Editing a minibinder against S23 ribosomal protein

The target, S23 ribosomal protein: MSELIPKHGGFRKLRSFQVAQQVYDGTVYFCNRFIDKRSRTHDQMVQAARSGVQNIAEGSLAAATSKKMELKLTGVARASLGELLMDYEDYLRQRGLEKWSKEHPKARKIRDARPETVNWTLFGDRSDEELANIMICLINQASYLLWKQMQRLEQDFLNEGGFTERIYHARKQKRGY

The starting binder, 70 residues long: MTKRETIRFLLRMLRKLNAGDEEITDEEWDILEEIARYIDEKSNKDDPEDQYIVALFSSIYMVILYIIQN

Here is the predicted structure of the unmutated complex.
């Protein structure tokens, strides 16, 4: 059942998409409960989550025809989710709330849960601290899945050798010698 | 730069480059070179934050290569 991976670019069955979709739905829920609608943070968080989901879908669709476009779109998705992660971490830090370690019992439960079973309307009794930590866990899961996908695709472009020499050479090439 | 500041810089660069803003300033290049040196010389492969920094940096490097070739 959990091994039904689409063969023809059906992004809706990808675990990365499913987790990211729950991140988006959960972020809309979180922002509606805890973030002033007039705040730029509200729009920025919702847009970052939406961008994550959309670029995963677009990257999967591009996979059939362009490895480079898949890498680019997947990279945008990772960047959007990374920005959203920092927004939740900032939320906790700015309010003196606890961020769960990976070993926290509730964090472990989230990692074991299936994303398709989440119904955010059933979380109405949860605090902003708990929900932000759940979102951090889900974002990390989505980002890890995307990292694995990108690592496989990046194999031909990343090999042995230091990044110091690679970036120096890239800088010279961008200038045109 | 702290690791948090490094991650925020890398995320900003990745978003900028993928959105089509392909000009990399000398200041941005200097920071990228500093991060590359950190990765090569001081990063801890068992530290989750360093793993994330390496992953983000690798993604940026791939986008830069794409830009240079096109």

The site is mostly helical. Binder helix 1 lies along target Lys72 to Asp90, helix 2 follows target Gly162 to Arg175, and helix 3 reaches target residues including Arg78, Trp147 and Phe157. All structures and binding effects here, however plausible, are computed predictions and not measurements. Each design is made from and compared with the reference, the best design so far.

Does F57M retain, exceed or fall short of the starting binder's predicted binding?

Result: It roughly retains it, and the reference stays. Binder Phe57, in helix 3, rests against target Phe163 and Ile167, whereas methionine finds no lasting partner. A new hydrogen bond from binder Ser59 to target Glu154 may offset the lost packing.

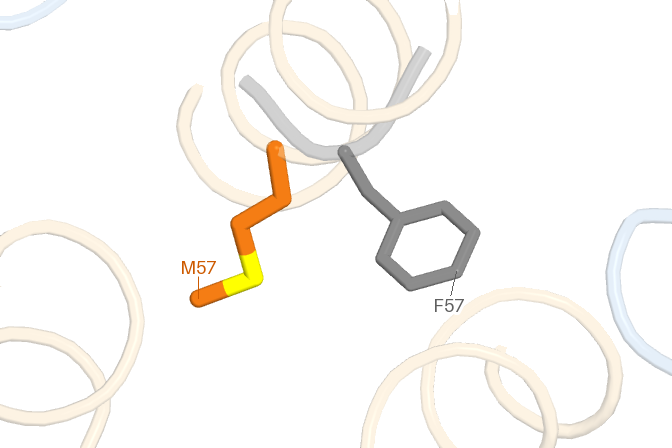
F57M, with the old binder overlaid on the new pose, the old side chain gray and the new one orange; target residues, blue in close-ups, are too distant to appear. In every panel, a dashed line is a polar contact in that particular model; a bond that most other predictions lack is treated as absent in the text.

If we swap in D40F+A55P, does the binder hold the target any differently?

Result: Not really, by prediction, so neither edit is kept. Binder Asp40, in helix 2, hydrogen-bonds to target Thr164 and the backbone of Phe163, which a phenylalanine side chain cannot do. In helix 3, Ala55 meets target Trp147, while proline only grazes Arg78. New contacts from binder Arg4, Leu56 and Ser59 may compensate.

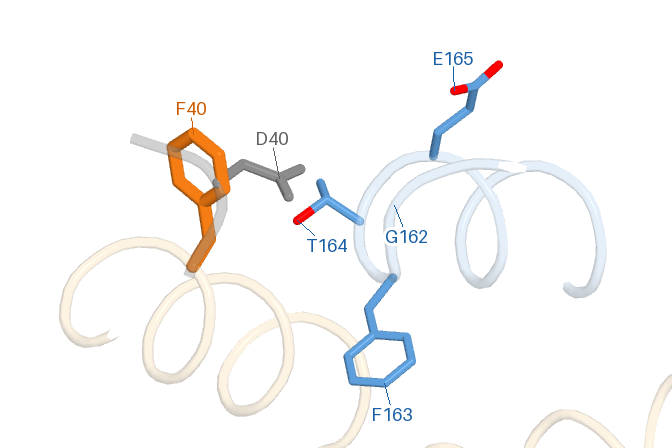
D40F, with target Gly162, Phe163, Thr164 and Glu165.

How does binding shift, if at all, with R4K+S58T?

Result: Predicted binding hardly shifts, and the reference stands. Binder Arg4, in helix 1, forms salt bridges with target Glu89 and Asp90; the shorter lysine loses them and merely brushes Met86. In helix 3, Thr58 adds a methyl group to the scarcely engaged serine and meets target Phe157, possibly balancing the loss.

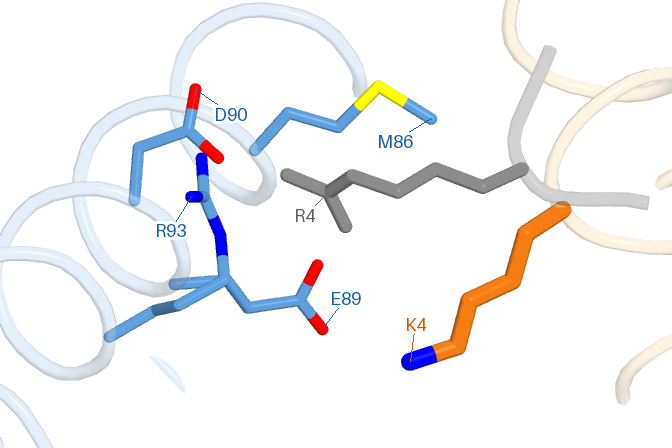
R4K, with target Met86, Glu89, Asp90 and Arg93.

Is L11I+R15Y an upgrade or a downgrade?

Result: A large predicted upgrade, and the new reference. In binder helix 1, Ile11 covers target Ala79, Gly82 and Glu83, as leucine does. Tyr15 trades arginine's salt bridge with target Glu83 for packing against Val76, Ala79 and Glu83, plus hydrogen bonds to Ser80 and Glu83. A ring tipped with a hydroxyl seems suited to this partly nonpolar, partly polar patch, though neither edit is tested alone.

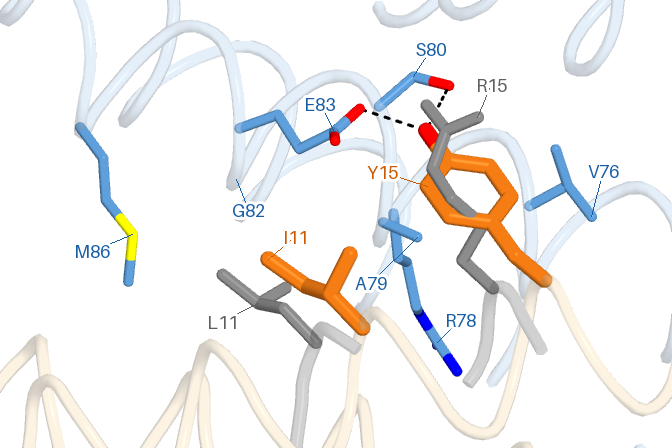
L11I+R15Y, with target residues including Val76, Ala79, Ser80, Gly82 and Glu83.

Does L32K+A55G match, exceed or fall short of the reference?

Result: It falls far short in the prediction and is dropped. Binder Leu32, in helix 2, only skims target Ile167, while Ala55 packs and hydrogen-bonds with Arg78. The variant cannot be placed reliably, so its contacts are unknown. Swapping a hydrophobic residue for a charge, or putting flexible glycine in a helix, could unsettle the binder's fold.

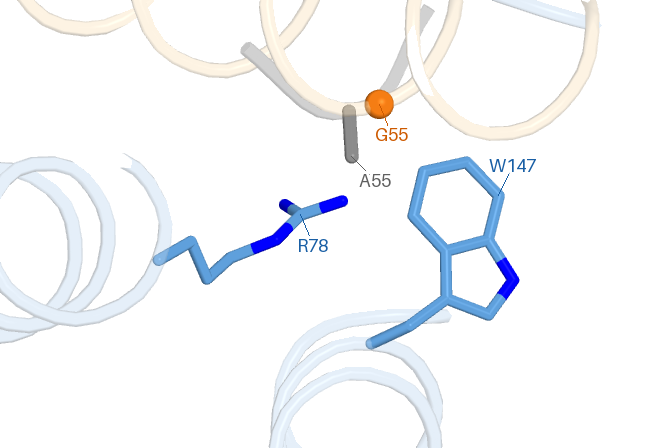
A55G, with target Arg78 and Trp147.

With I7M swapped in, does the binder's hold change?

Result: Yes, it is predicted to hold better, and this becomes the reference. In binder helix 1, both side chains lean on target Met86, and elsewhere binder Tyr52 gains contact with target Leu85. Unbranched, flexible methionine may settle more easily against this nonpolar surface.

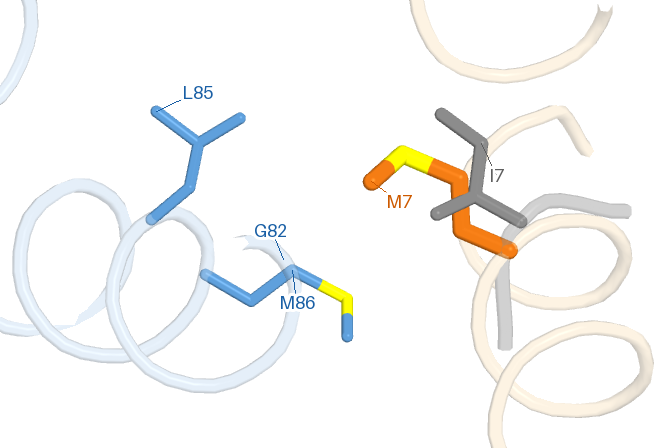
I7M, with target Gly82, Leu85 and Met86.

Which way, if any, does S58T+V63L move binding?

Result: Sharply downward in the prediction, so the reference stays. In binder helix 3, Ser58 now touches target Phe157 and Leu158, and Val63 touches Leu71 and Lys72. Both edits add bulk, and no dependable pose emerges. S58T is tolerated earlier, which hints at crowding by Leu63, but that design has a different background.

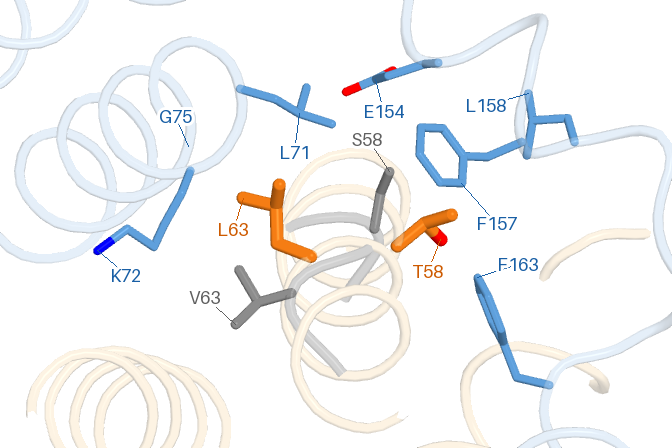
S58T+V63L, with target residues including Leu71, Lys72, Phe157 and Leu158.

For binding, is Y15R+D40K a step up or down?

Result: A large predicted step down, and it is discarded. Binder Arg15 recovers the salt bridge with target Glu83 but gives up tyrosine's packing and hydrogen bonds. Lys40 reverses aspartate's charge and hardly reaches target Thr164, and the binder shifts position. Losing Tyr15 is a plausible cause, though Lys40 may contribute.

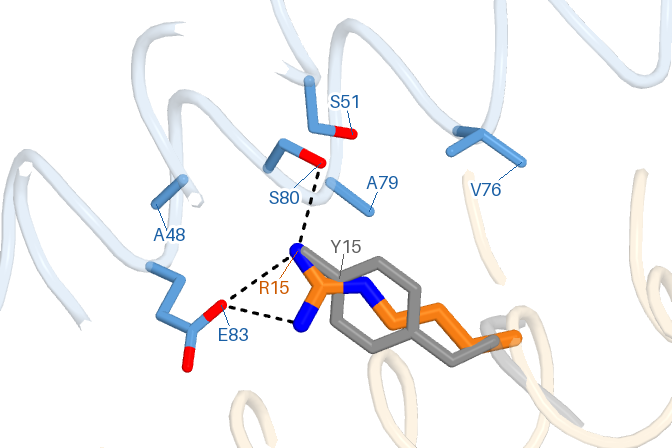
Y15R, with target residues including Val76, Ala79, Ser80 and Glu83.

Does A36F+M62F keep, surpass or trail the reference's binding?

Result: It is predicted to trail far behind and is set aside. Binder Ala36, in helix 2, fits against target Phe163 and Ile167, and Met62, in helix 3, against Leu71. Rigid rings may be too bulky at either spot, but there is no trustworthy pose to confirm this.

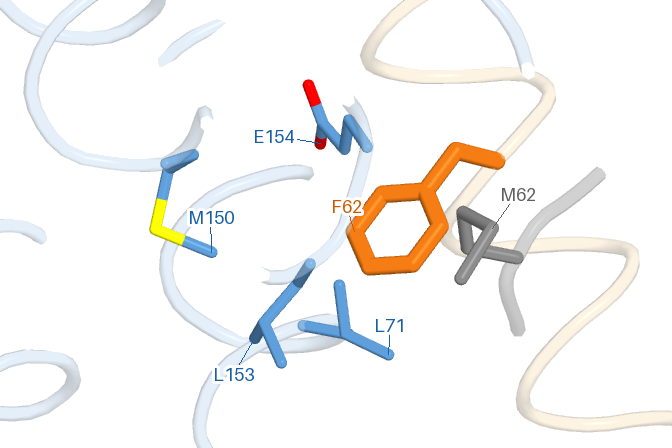
M62F, overlaid on the earlier design's pose, with target Leu71, Met150, Leu153 and Glu154.

If we introduce D46Q+V54L, is the grip any different?

Result: Yes, the modelled grip is much weaker, and the reference stands. Binder Asp46, in a loop, has only a glancing contact with target Lys102, while Val54, in helix 3, sits against Phe163. Neither replacement keeps a stable contact. The binder moves and helix 1 loses some packing, perhaps because the longer leucine fits poorly.

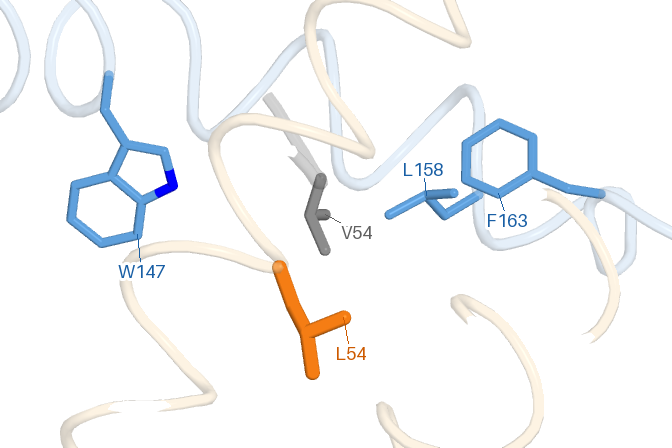
V54L, with target Trp147, Leu158 and Phe163.

How, if at all, does binding shift with S59N+L65K?

Result: It shifts upward in the prediction, giving a new reference. Both edits lie in binder helix 3. Asn59 keeps serine's hydrogen bond to target Arg78 and also reaches the backbone of Leu71 and Gly75. Leu65 has no steady partner, whereas Lys65 lies against target Phe157, pairs with Glu160 and hydrogen-bonds to Gln173. Lysine's hydrocarbon stem and charged tip appear to suit this mixed surface, although either edit could drive the gain.

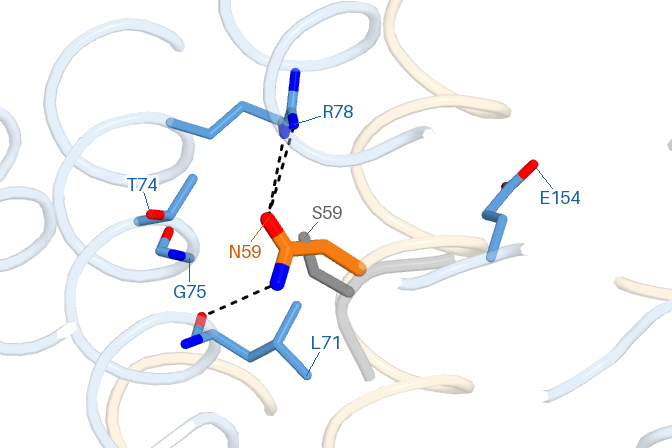
S59N, with target Leu71, Thr74, Gly75, Arg78 and Glu154.

Does M7S+D40F upgrade or downgrade binding?

Result: It is a large predicted downgrade and is not kept. Small, polar binder Ser7 scarcely reaches target Met86, and Phe40 forfeits the hydrogen bonds to Phe163 and Thr164. Because D40F is tolerated in an earlier pair, lost packing at position 7 seems the likelier cause.

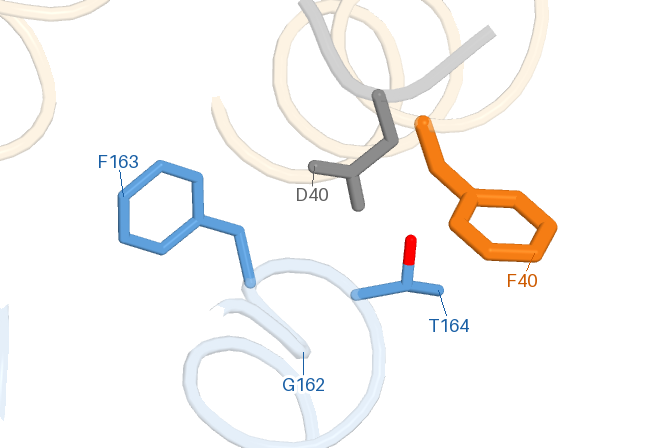
D40F, with target Gly162, Phe163 and Thr164.

Does Y15T+A36T retain, exceed or fall short of the reference's binding?

Result: Computed binding falls far short, so the reference stays. Binder Thr36 keeps alanine's partners and adds a hydrogen bond to target Thr164. Thr15, however, only brushes target Ala79, and neighbouring helix 1 contacts disappear. A hydroxyl without tyrosine's ring and reach is probably insufficient, though Thr36 could also carry a cost.

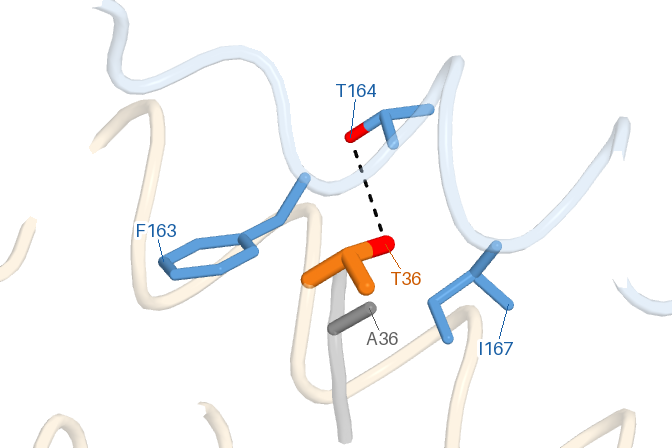
A36T, with target Phe163, Thr164 and Ile167.

Does swapping in N18Q+D40Y alter the binder's hold?

Result: Not appreciably, by prediction, and neither edit carries forward. In binder helix 1, Gln18 keeps asparagine's contact with target Val76 but loses Lys72. Tyr40 retains none of aspartate's contacts, suggesting again that its hydrogen bonds are dispensable.

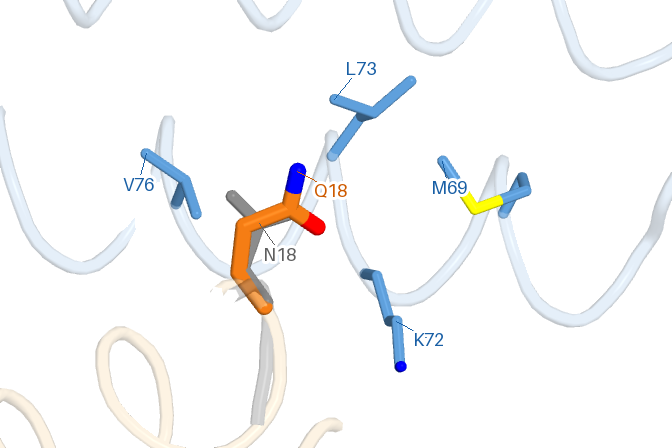
N18Q, with target Met69, Lys72, Leu73 and Val76.

What shift in binding, if any, comes with Y66F?

Result: Essentially none is predicted, and the reference stays. In binder helix 3, Phe66 still lies against target Lys67, Lys68 and Leu71, but lacks tyrosine's hydrogen bond to Asp156 and contact with Phe157. The hydroxyl appears to add little here.

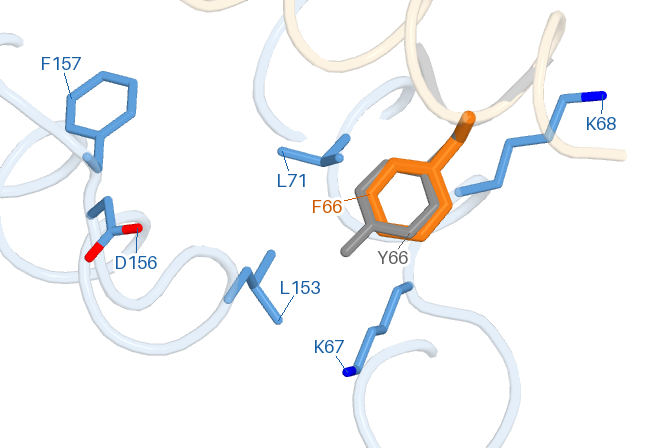
Y66F, with target Lys67, Lys68, Leu71, Leu153, Asp156 and Phe157.

The best design overall carries I7M+L11I+R15Y+S59N+L65K. Its interface is modelled with confidence, and it is predicted to bind far better than the start.

Its sequence: MTKRETMRFLIRMLYKLNAGDEEITDEEWDILEEIARYIDEKSNKDDPEDQYIVALFSNIYMVIKYIIQN

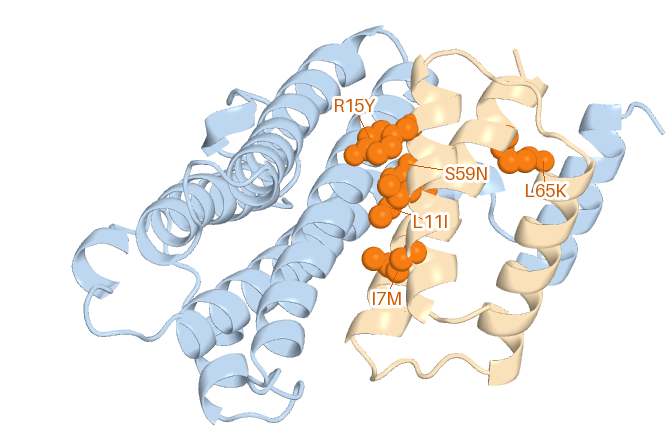
The whole final complex, with the target pale blue, the binder pale orange and side chains that differ from the start as orange spheres.

On binder helix 1, the predictions favor flexible, nonpolar Met7 against target Met86, an aliphatic residue at 11, and Tyr15 spanning target Val76 to Glu83. On helix 3, they favor Asn59 and Lys65 together, reaching polar partners that include target Arg78 and Glu160. Binder Tyr52 also packs broadly around target Leu85, while Trp29 and the acidic Asp26, Asp30 and Glu33 engage target Arg171, though no edit tests these residues.

Binder positions 4, 18, 57 and 66 tolerate the substitutions tried, as does 40 in some pairings. The predictions disfavor designs that remove Tyr15, shrink Met7, add bulk at 36, 54, 62 or 63, or combine Lys32 with Gly55. Each of those warnings comes from paired edits, so the share belonging to any one position remains an inference.